# Side-chain choices in a minibinder for spermidine synthase

A glycine sits in the middle of this site on spermidine synthase from Metastrongylidae, leaving a low spot on a helix among valine, methionine and phenylalanine side chains. The starting design was a 77-residue minibinder laid across that helix and the neighbouring strands. All structures and binding outcomes here were computed, so each is a prediction and none a measurement.

Target sequence: MEDFVNTRKWPAHKNILYSSYAKVMVGMLFVMEGLSFTSTQWQDVLMIGLGGGVINNFLGTLDEAKINLTTVEIDPLMLKLAKEYFDLEESSTNTVVIADGIEFIHEASKNGQKYKSMIVDACYTSCPAEGFWELDTAKDIADILDKSGTLSVNILADDDKREESGKRILSIYGKYFATCFTFEAISQQGNTNKKNNTVLLPLLQRTSPHCSKKYDNMTCNVQHANPLKAIFLSKQTFSAP

Starting binder: MTEEEEYEEFKKLVKKLRKEQREAAKKRGYDVEDVDAQIDLLNENFFKFLLKVAKHKGRPFFEVFFVFLKVILSFPR

Predicted complex (target, then binder):
Amino acid sequence: MEDFVNTRKWPAHKNILYSSYAKVMVGMLFVMEGLSFTSTQWQDVLMIGLGGGVINNFLGTLDEAKINLTTVEIDPLMLKLAKEYFDLEESSTNTVVIADGIEFIHEASKNGQKYKSMIVDACYTSCPAEGFWELDTAKDIADILDKSGTLSVNILADDDKREESGKRILSIYGKYFATCFTFEAISQQGNTNKKNNTVLLPLLQRTSPHCSKKYDNMTCNVQHANPLKAIFLSKQTFSAP
Amino acid sequence: MTEEEEYEEFKKLVKKLRKEQREAAKKRGYDVEDVDAQIDLLNENFFKFLLKVAKHKGRPFFEVFFVFLKVILSFPR
């Protein structure tokens, strides 16, 4: 499922995120409440890196969320391909800007722009691109996120360099974000593939409003035991289109 | 409930989810292997990661997990 470039199935399944790392990057925005599935106000989202437009198409299916998505892509060929092969359609709520993502973020910071959520999926010679491994960029990103805003970053590293890359990016984003989570999204190619995506989830807020004082002595008051065998499965029986 | 007991319940739910998603995929003509690839994300490492997130938010693990499932259960509604 990691390589979607050659399948005709994608235009028929806009509501599907196919890769594990995309599922985590997008899903955690809702888990952390940087985005809501239903909103009375427009939710501004900034994404750096277009890819095939799969995330754009998925977010577009969430009619009640009122998502205003801006995507910054440096390569105009990527936009052309996304429209031609992946049914990407730009609209007043799904805009693609051809620009350097680092420069765009910096200008947004200077202009006082705020986003409910951000996604960084900007891969060139590295994932993320080299400019995202700089303190000034992390500062600019923190500046343009709402106080409760959520950021997901795609990191791709070789197995033998994964720990080093994780430490490096944590040392950079940790200066401006109170807490960072990481999750390794293991590739479905299990033979000679030595690269895996790691999702970095930097959070501006240190504590949950439902927890008591300090992290080292934190007592969260929420855990209520429930018989959780009743699951969302009834919601998976959908009418055919 | 201990973390170990919570993980056992998580595994039971994932097993049930996989079975029902496979059945839904067959009914709609989708590839069952694509379902498995999507559900394989929900392993022990994902459980541990999401549990850390749930503890940070001060929310029950399964509340947080059901929010995440809304994103990955992708058949049209």
């Amino acid at each position: 499922m990691e390589d979607f470039v050659n399948t005709r199935k994608w235009p028929a399944h806009k509501n599907i995120l196919y890769s594990s790392y995309a599922k985590v990057m997008v899903g955690m925005l809702f888990v952390m409440e940087g985005l809501s599935f239903t909103s009375t106000q427009w939710q501004d989202v900034l994404m750096i890196g277009l890819g095939g437009g799969v995330i754009n198409n998925f977010l577009g299916t969430l009619d009640e969320a009122k998502i205003n998505l801006t995507t910054v892509e440096i390569d105009p060929l990527m936009l052309k391909l996304a429209k031609e092969y992946f049914d990407l359609e730009e609209s007043s709520t799904n805009t693609v800007v051809i620009a350097d993502g680092i420069e765009f973020i910096h200008e947004a910071s200077k202009n006082g722009q705020k986003y409910k959520s951000m996604i960084v999926d900007a891969c060139y010679t590295s994932c993320p691109a080299e400019g995202f491994w700089e303190l000034d960029t992390a500062k600019d990103i923190a500046d343009i996120l709402d106080k409760s805003g959520t950021l997901s970053v795609n990191i791709l590293a070789d197995d033998d360099k994964r720990e080093e890359s994780g430490k490096r990016i944590l040392s950079i984003y940790g200066k401006y974000f109170a807490t960072c989570f990481t999750f390794e999204a293991i590739s479905q190619q299990g033979n000679t593939n030595k690269k895996n995506n790691t999702v970095l989830l930097p959070l501006l807020q240190r504590t949950s409003p439902h927890c008591s004082k300090k992290y080292d002595n934190m007592t969260c008051n929420v855990q209520h035991a429930n018989p959780l065998k009743a699951i969302f499965l009834s919601k998976q029986t959908f009418s055919a289109p | 409930m201990t973390e170990e007991e919570e993980y056992e319940e998580f595994k039971k739910l994932v097993k049930k989810l996989r079975k029902e998603q496979r059945e839904a995929a067959k009914k709609r003509g989708y590839d069952v292997e694509d379902v498995d690839a999507q559900i394989d994300l929900l392993n022990e490492n994902f459980f541990k990661f999401l549990l850390k997130v749930a503890k940070h938010k001060g929310r029950p693990f399964f509340e947080v997990f059901f929010v995440f499932l809304k994103v990955i259960l992708s058949f049209p509604r």

Each trial edited the running best, initially the starting design, and was compared with it.

## The rim and the target helix

The first trial was E20L, in binder helix 1, where the glutamate only grazed target L233. Against the target, it made for an essentially unchanged binder in the prediction, and was not kept. The leucine found no lasting partner, and binder F66 slipped off target F232. Extra hydrophobicity presumably had little to bury itself against here.

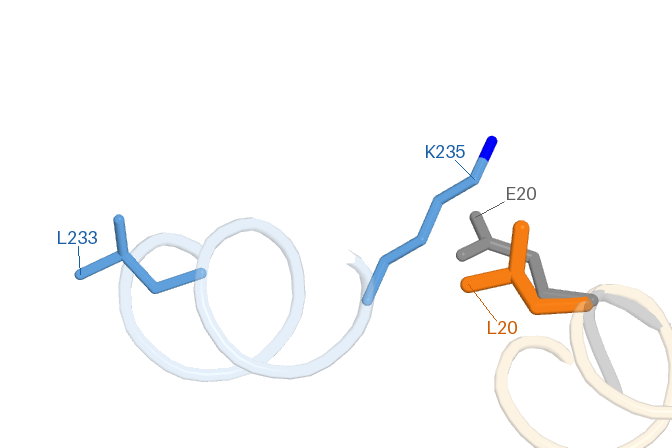
E20L beside target L233 and K235, with the old side chain gray, the new one orange and target residues blue. Each close-up shows one of several predicted models, with close polar atoms joined by dashes; only those that persist from model to model count as bonds in the text.

Next came Q21F/F61L. Binder Q21, in helix 1, had no stable contact, while F61, in helix 4, brushed target Q223. The predicted verdict was a much worse binder. The complex could not be modelled with confidence. Such slight original contacts don't explain that, though either edit might have disturbed the binder's own packing.

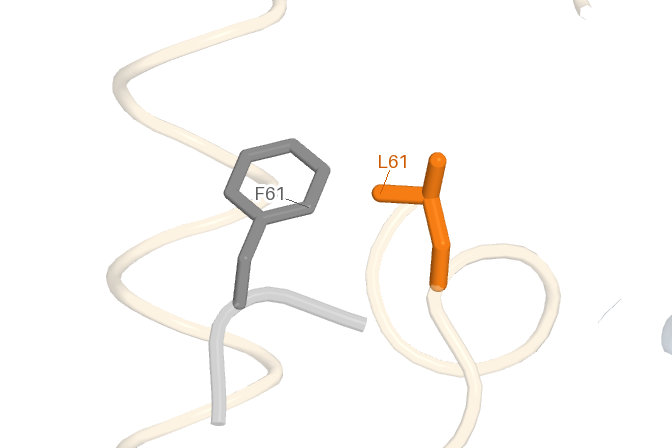
F61L laid onto the earlier pose, with no target residue close enough to draw.

V71W enlarged a helix 4 valine that rested on target G27, F30, F37 and F58. In the model, it rendered the binder far less sticky. The tryptophan kept those partners and also reached target L17, K23 and V26, but the pose moved and binder V64 left target V31. The ring may have been too bulky to let the helix settle, despite touching more.

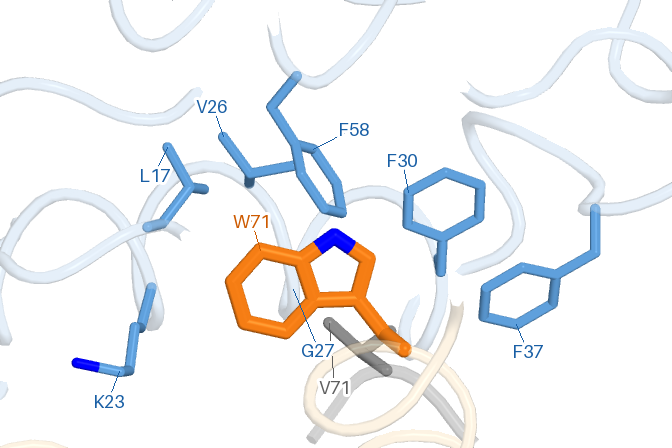
V71W among target L17, K23, V26, G27, F30, F37 and F58.

K57Y/L69I changed helices 3 and 4 together. Binder K57 lay against target V31 and M32, formed a salt bridge with E33, and hydrogen-bonded to the V31 backbone and S208. Binder L69 leaned on target F232. The pair made for a far weaker predicted binder, with no reliable pose. Tyrosine cannot supply lysine's charge, which is a plausible cause, but L69I was never tested separately.

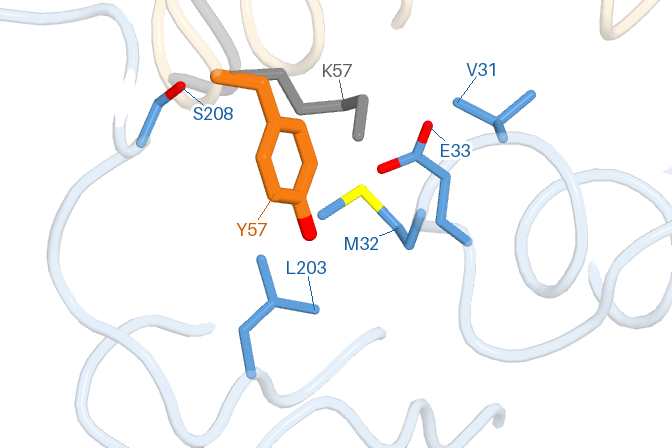
K57Y laid onto the earlier pose near target V31, M32, E33, L203 and S208.

F49L/F68L removed two aromatic rings. Binder F49, in helix 3, touched target V24, M28, T182 and F183, while F68, in helix 4, covered target K23, V24, G27, M28 and V31. The computed result was a much worse binder. L49 retained only F183, and L68 lost K23 and V24. Shrinking both side chains probably left the interface underfilled, though their shares could not be separated.

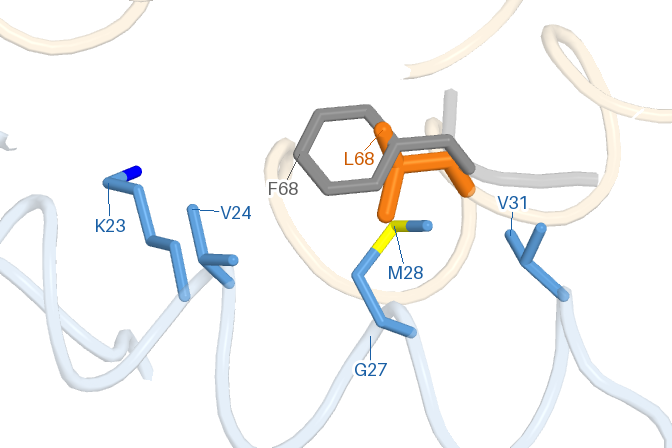
F68L against target K23, V24, G27, M28 and V31.

F68E replaced just the ring lying over target G27 and its neighbours. The model rendered this binder far less sticky and gave it no trustworthy pose. A flat phenylalanine suits the low spot a glycine leaves, whereas glutamate would likely have to bury a charge among nonpolar side chains.

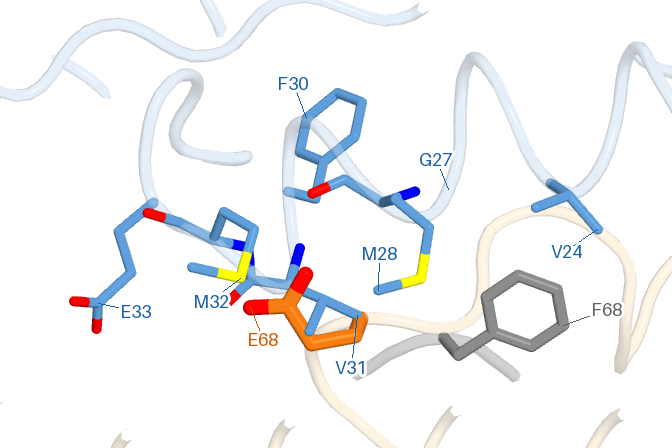
F68E laid onto the earlier pose near target V24, G27, M28, F30, V31, M32 and E33.

R59Y/V67W altered a loop arginine that skimmed target H210, V222 and Q223, and a helix 4 valine seated on target F30 and V31. Together they made for a much poorer predicted binder, and its placement was uncertain. Tryptophan may have crowded the valine's seat, but the loss of the arginine could also have mattered.

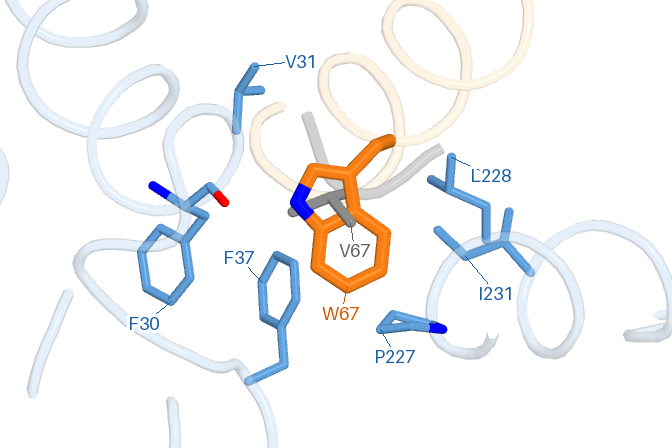
V67W near target F30, V31, F37, P227, L228 and I231.

## Helix 3 and the target strands

V53R changed a helix 3 valine tucked against target M28 and F181, where the target's helix meets its strands. The prediction was a far worse binder, without a dependable pose. A long, charged side chain was probably a poor fit for this snug, oily junction.

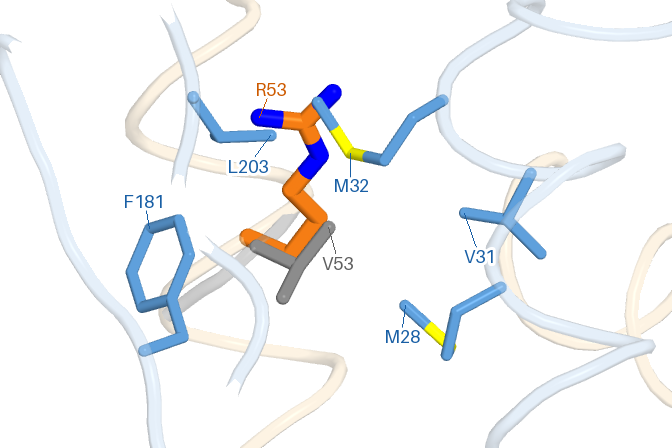
V53R laid onto the earlier pose near target M28, V31, M32, F181 and L203.

H56N came one turn further along. The histidine touched target T179, F181 and L203, and its backbone hydrogen-bonded to that of S208. In the model, the edit rendered the binder stickier, and it became the running best. The asparagine touched only F181, but binder F49 gained target L201 and binder V53 gained target M32. Meanwhile, binder K52 left target F181 and binder K57 stopped packing against target V31. The smaller residue may have let helix 3 seat more comfortably.

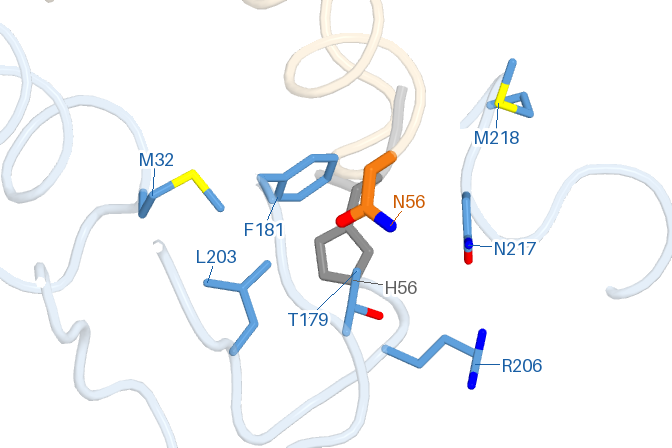
H56N with target M32, T179, F181, L203, R206, N217 and M218.

N45P, at the start of helix 3, replaced an asparagine in glancing contact with target F183. It made for about the same predicted binding and was left out. Proline grazed F183 too, and was probably tolerated because a helix's first turn does not need the backbone NH that proline lacks.

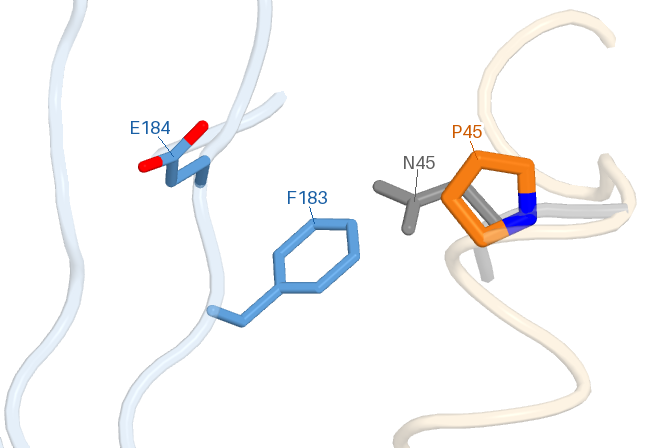
N45P beside target F183 and E184.

F49I swapped the ring that by then lay on target M28, T182, F183 and L201. The computed verdict was a much worse binder. Isoleucine reached only F183, while binder L41 lost target K23 and F183, and binder L73 lost target F238. A side chain branching so close to the backbone may have been unable to extend into the pocket.

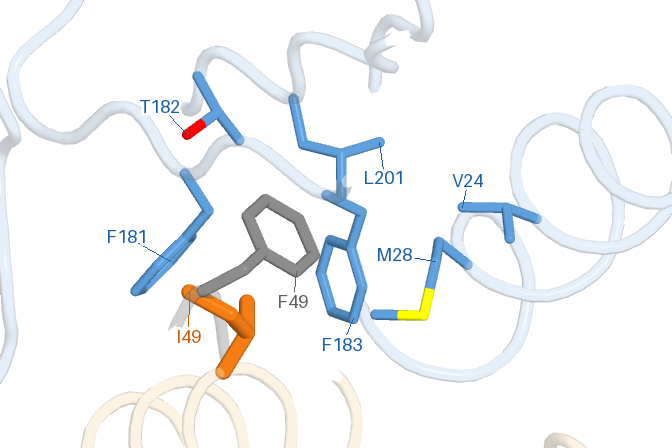
F49I with target V24, M28, F181, T182, F183 and L201.

## The outer contacts, the loops and the helix 3 face

K16W/Y30R changed a helix 1 lysine that just reached target K235, and a loop tyrosine that rested on and hydrogen-bonded to target H13. The pair rendered the modelled binder far less sticky. W16 picked up target L228, I231 and K235, while R30 held no consistent contact. Losing the H13 contact may have been costly, or the tryptophan may have pulled the pose askew.

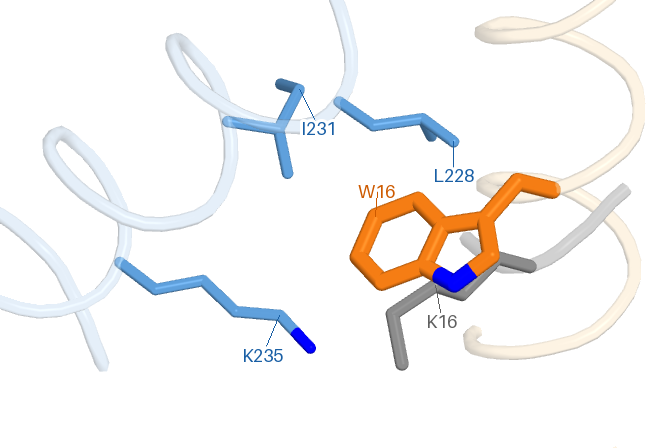
K16W against target L228, I231 and K235.

F49L/P60S changed the ring on target M28, T182, F183 and L201, along with a loop proline resting on target H224. It made for a better predicted binder and became the running best, with H56N retained. L49 nestled against target M28, F181, F183 and L203, while S60 had no regular partner. Binder Q38 gained a hydrogen bond to the target Y18 backbone, binder K52 returned to target F181, and binder K57 lost its salt bridge to target E33.

Leucine branches further out than isoleucine and may have fitted the pocket better, while serine may have relaxed the loop. Neither edit was isolated. F49L had fared badly alongside F68L and before H56N, so its value may depend on its neighbours.

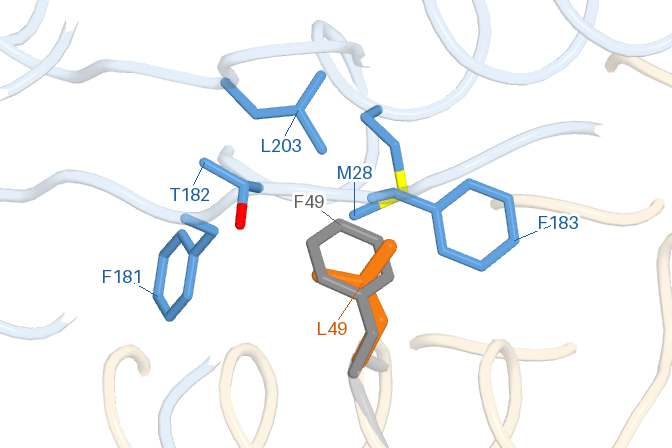
F49L with target M28, F181, T182, F183 and L203, the old binder laid onto the new pose.

R77K changed the binder's terminal residue, which had no lasting contact with the target. The prediction was a neutral change, and it was not kept. Lysine made no stable contact either, as might be expected at a free end, although binder Y30 lost its hydrogen bond to target H13.

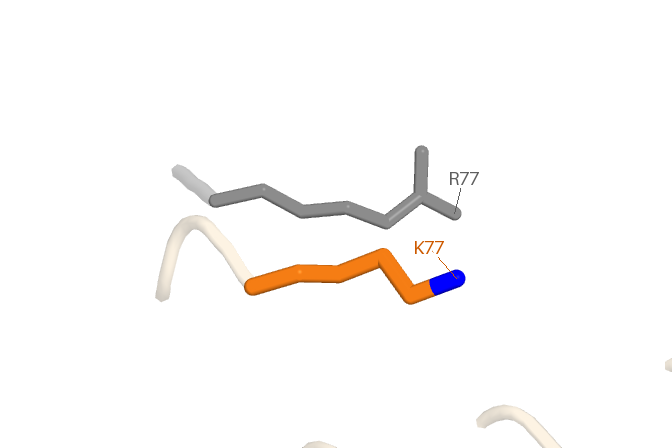
R77K, with no target residue close enough to draw.

S60I replaced the loop serine, which likewise had no regular partner. In the model, it rendered the binder far less sticky, and no credible pose emerged. Contacts don't account for this. Since proline and serine had both allowed a pose, the bulkier, branched isoleucine may have strained the loop.

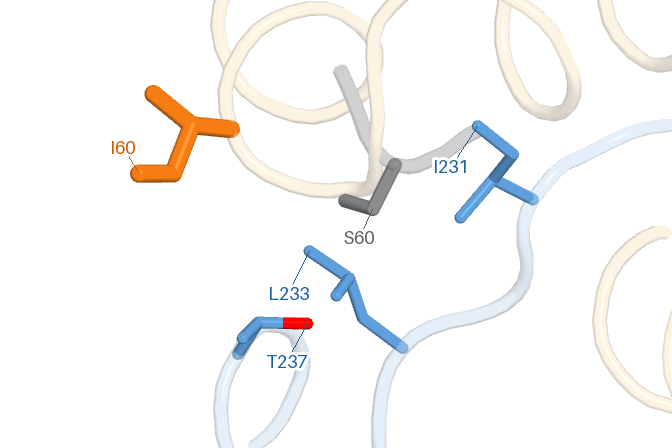
S60I laid onto the earlier pose near target I231, L233 and T237.

K52E reversed the charge of a helix 3 lysine lying against target F181. It made for an unchanged binder in the prediction and was set aside. Glutamate still lay on F181, suggesting that this contact used the side chain's carbon stem more than its charge. The hydrogen bonds from binder Q38 to target Y18 and from binder I72 to target K23 disappeared.

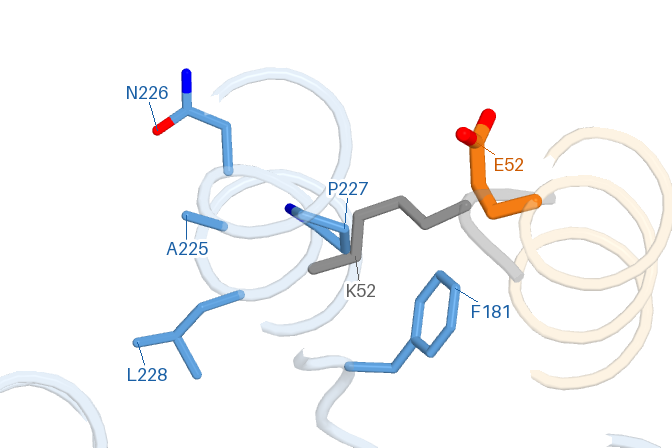
K52E with target F181, A225, N226, P227 and L228.

N45P/S74H changed the asparagine grazing target F183 and a tail serine touching target I16. The computed result was a neutral change, so the running best stood. Both new residues kept their predecessors' partners, and the same Q38 and I72 hydrogen bonds were lost. These edge positions seemed to have room for either version.

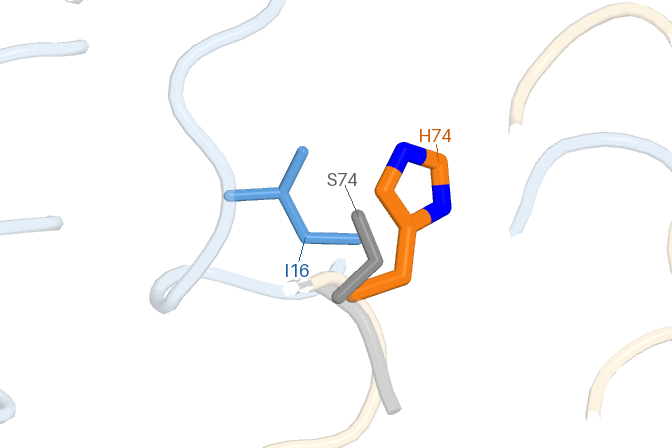
S74H beside target I16, the old binder laid onto the new pose.

K48P placed proline further into helix 3, at a lysine with no persistent target contact. It rendered the modelled binder far less sticky. Proline made no lasting contact either, but the binder took up a different pose. Unlike at position 45, it probably disrupted helical hydrogen bonding, right beside L49.

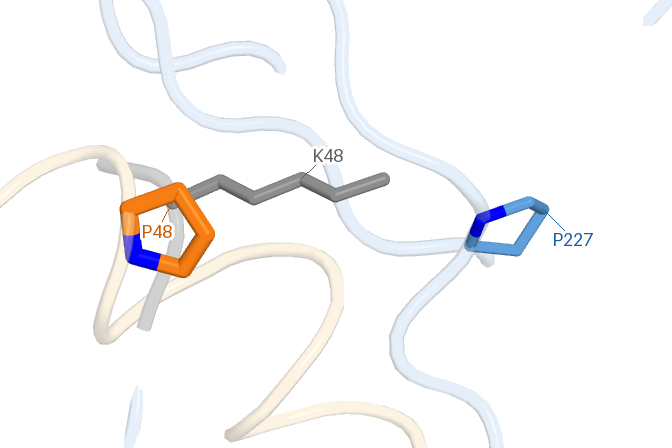
K48P near target P227.

## What this target wants from a binder

The overall best carried F49L/H56N/P60S. It was predicted to bind far better than the starting design, with a confidently modelled interface.

Final binder: MTEEEEYEEFKKLVKKLRKEQREAAKKRGYDVEDVDAQIDLLNENFFKLLLKVAKNKGRSFFEVFFVFLKVILSFPR

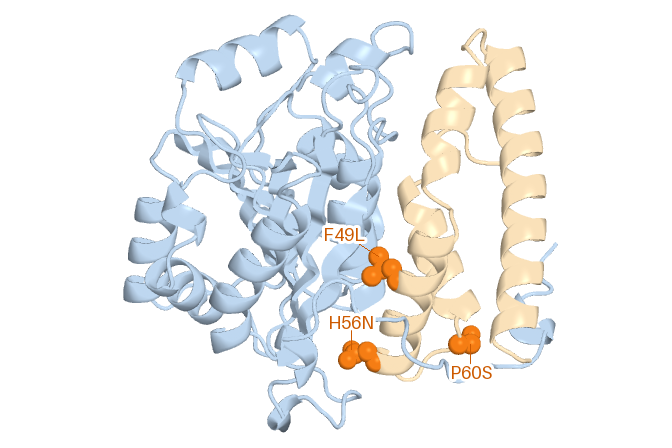
The final complex, with the target pale blue, the binder pale orange and side chains that differ from the start as orange spheres.

The predictions favored a closely fitted hydrophobic centre. On binder helix 4, that meant F68 over target G27, with compact V67 and V71 alongside. On helix 3, it meant small, nonpolar V53 against target M28 and F181, and asparagine in preference to histidine at 56. Position 49 suited phenylalanine or, in the final combination, leucine. Binder L41, F46 and L50 completed the packing on target V24, M28 and F183, though they were never varied.

Around that centre, the best model held polar contacts from binder Y30 to target H13, Q38 to the target Y18 backbone, K57 to the target M32 backbone and Q205, and R59 to target E33. None was tested alone. Binder positions 20, 45, 52, 74 and 77 tolerated the substitutions tried.

The predictions argued against charge at binder positions 53 and 68, tryptophan at 71, isoleucine at 49 or 60, and proline at 48. They favored side chains that fitted the available space over ones that simply touched more of the target.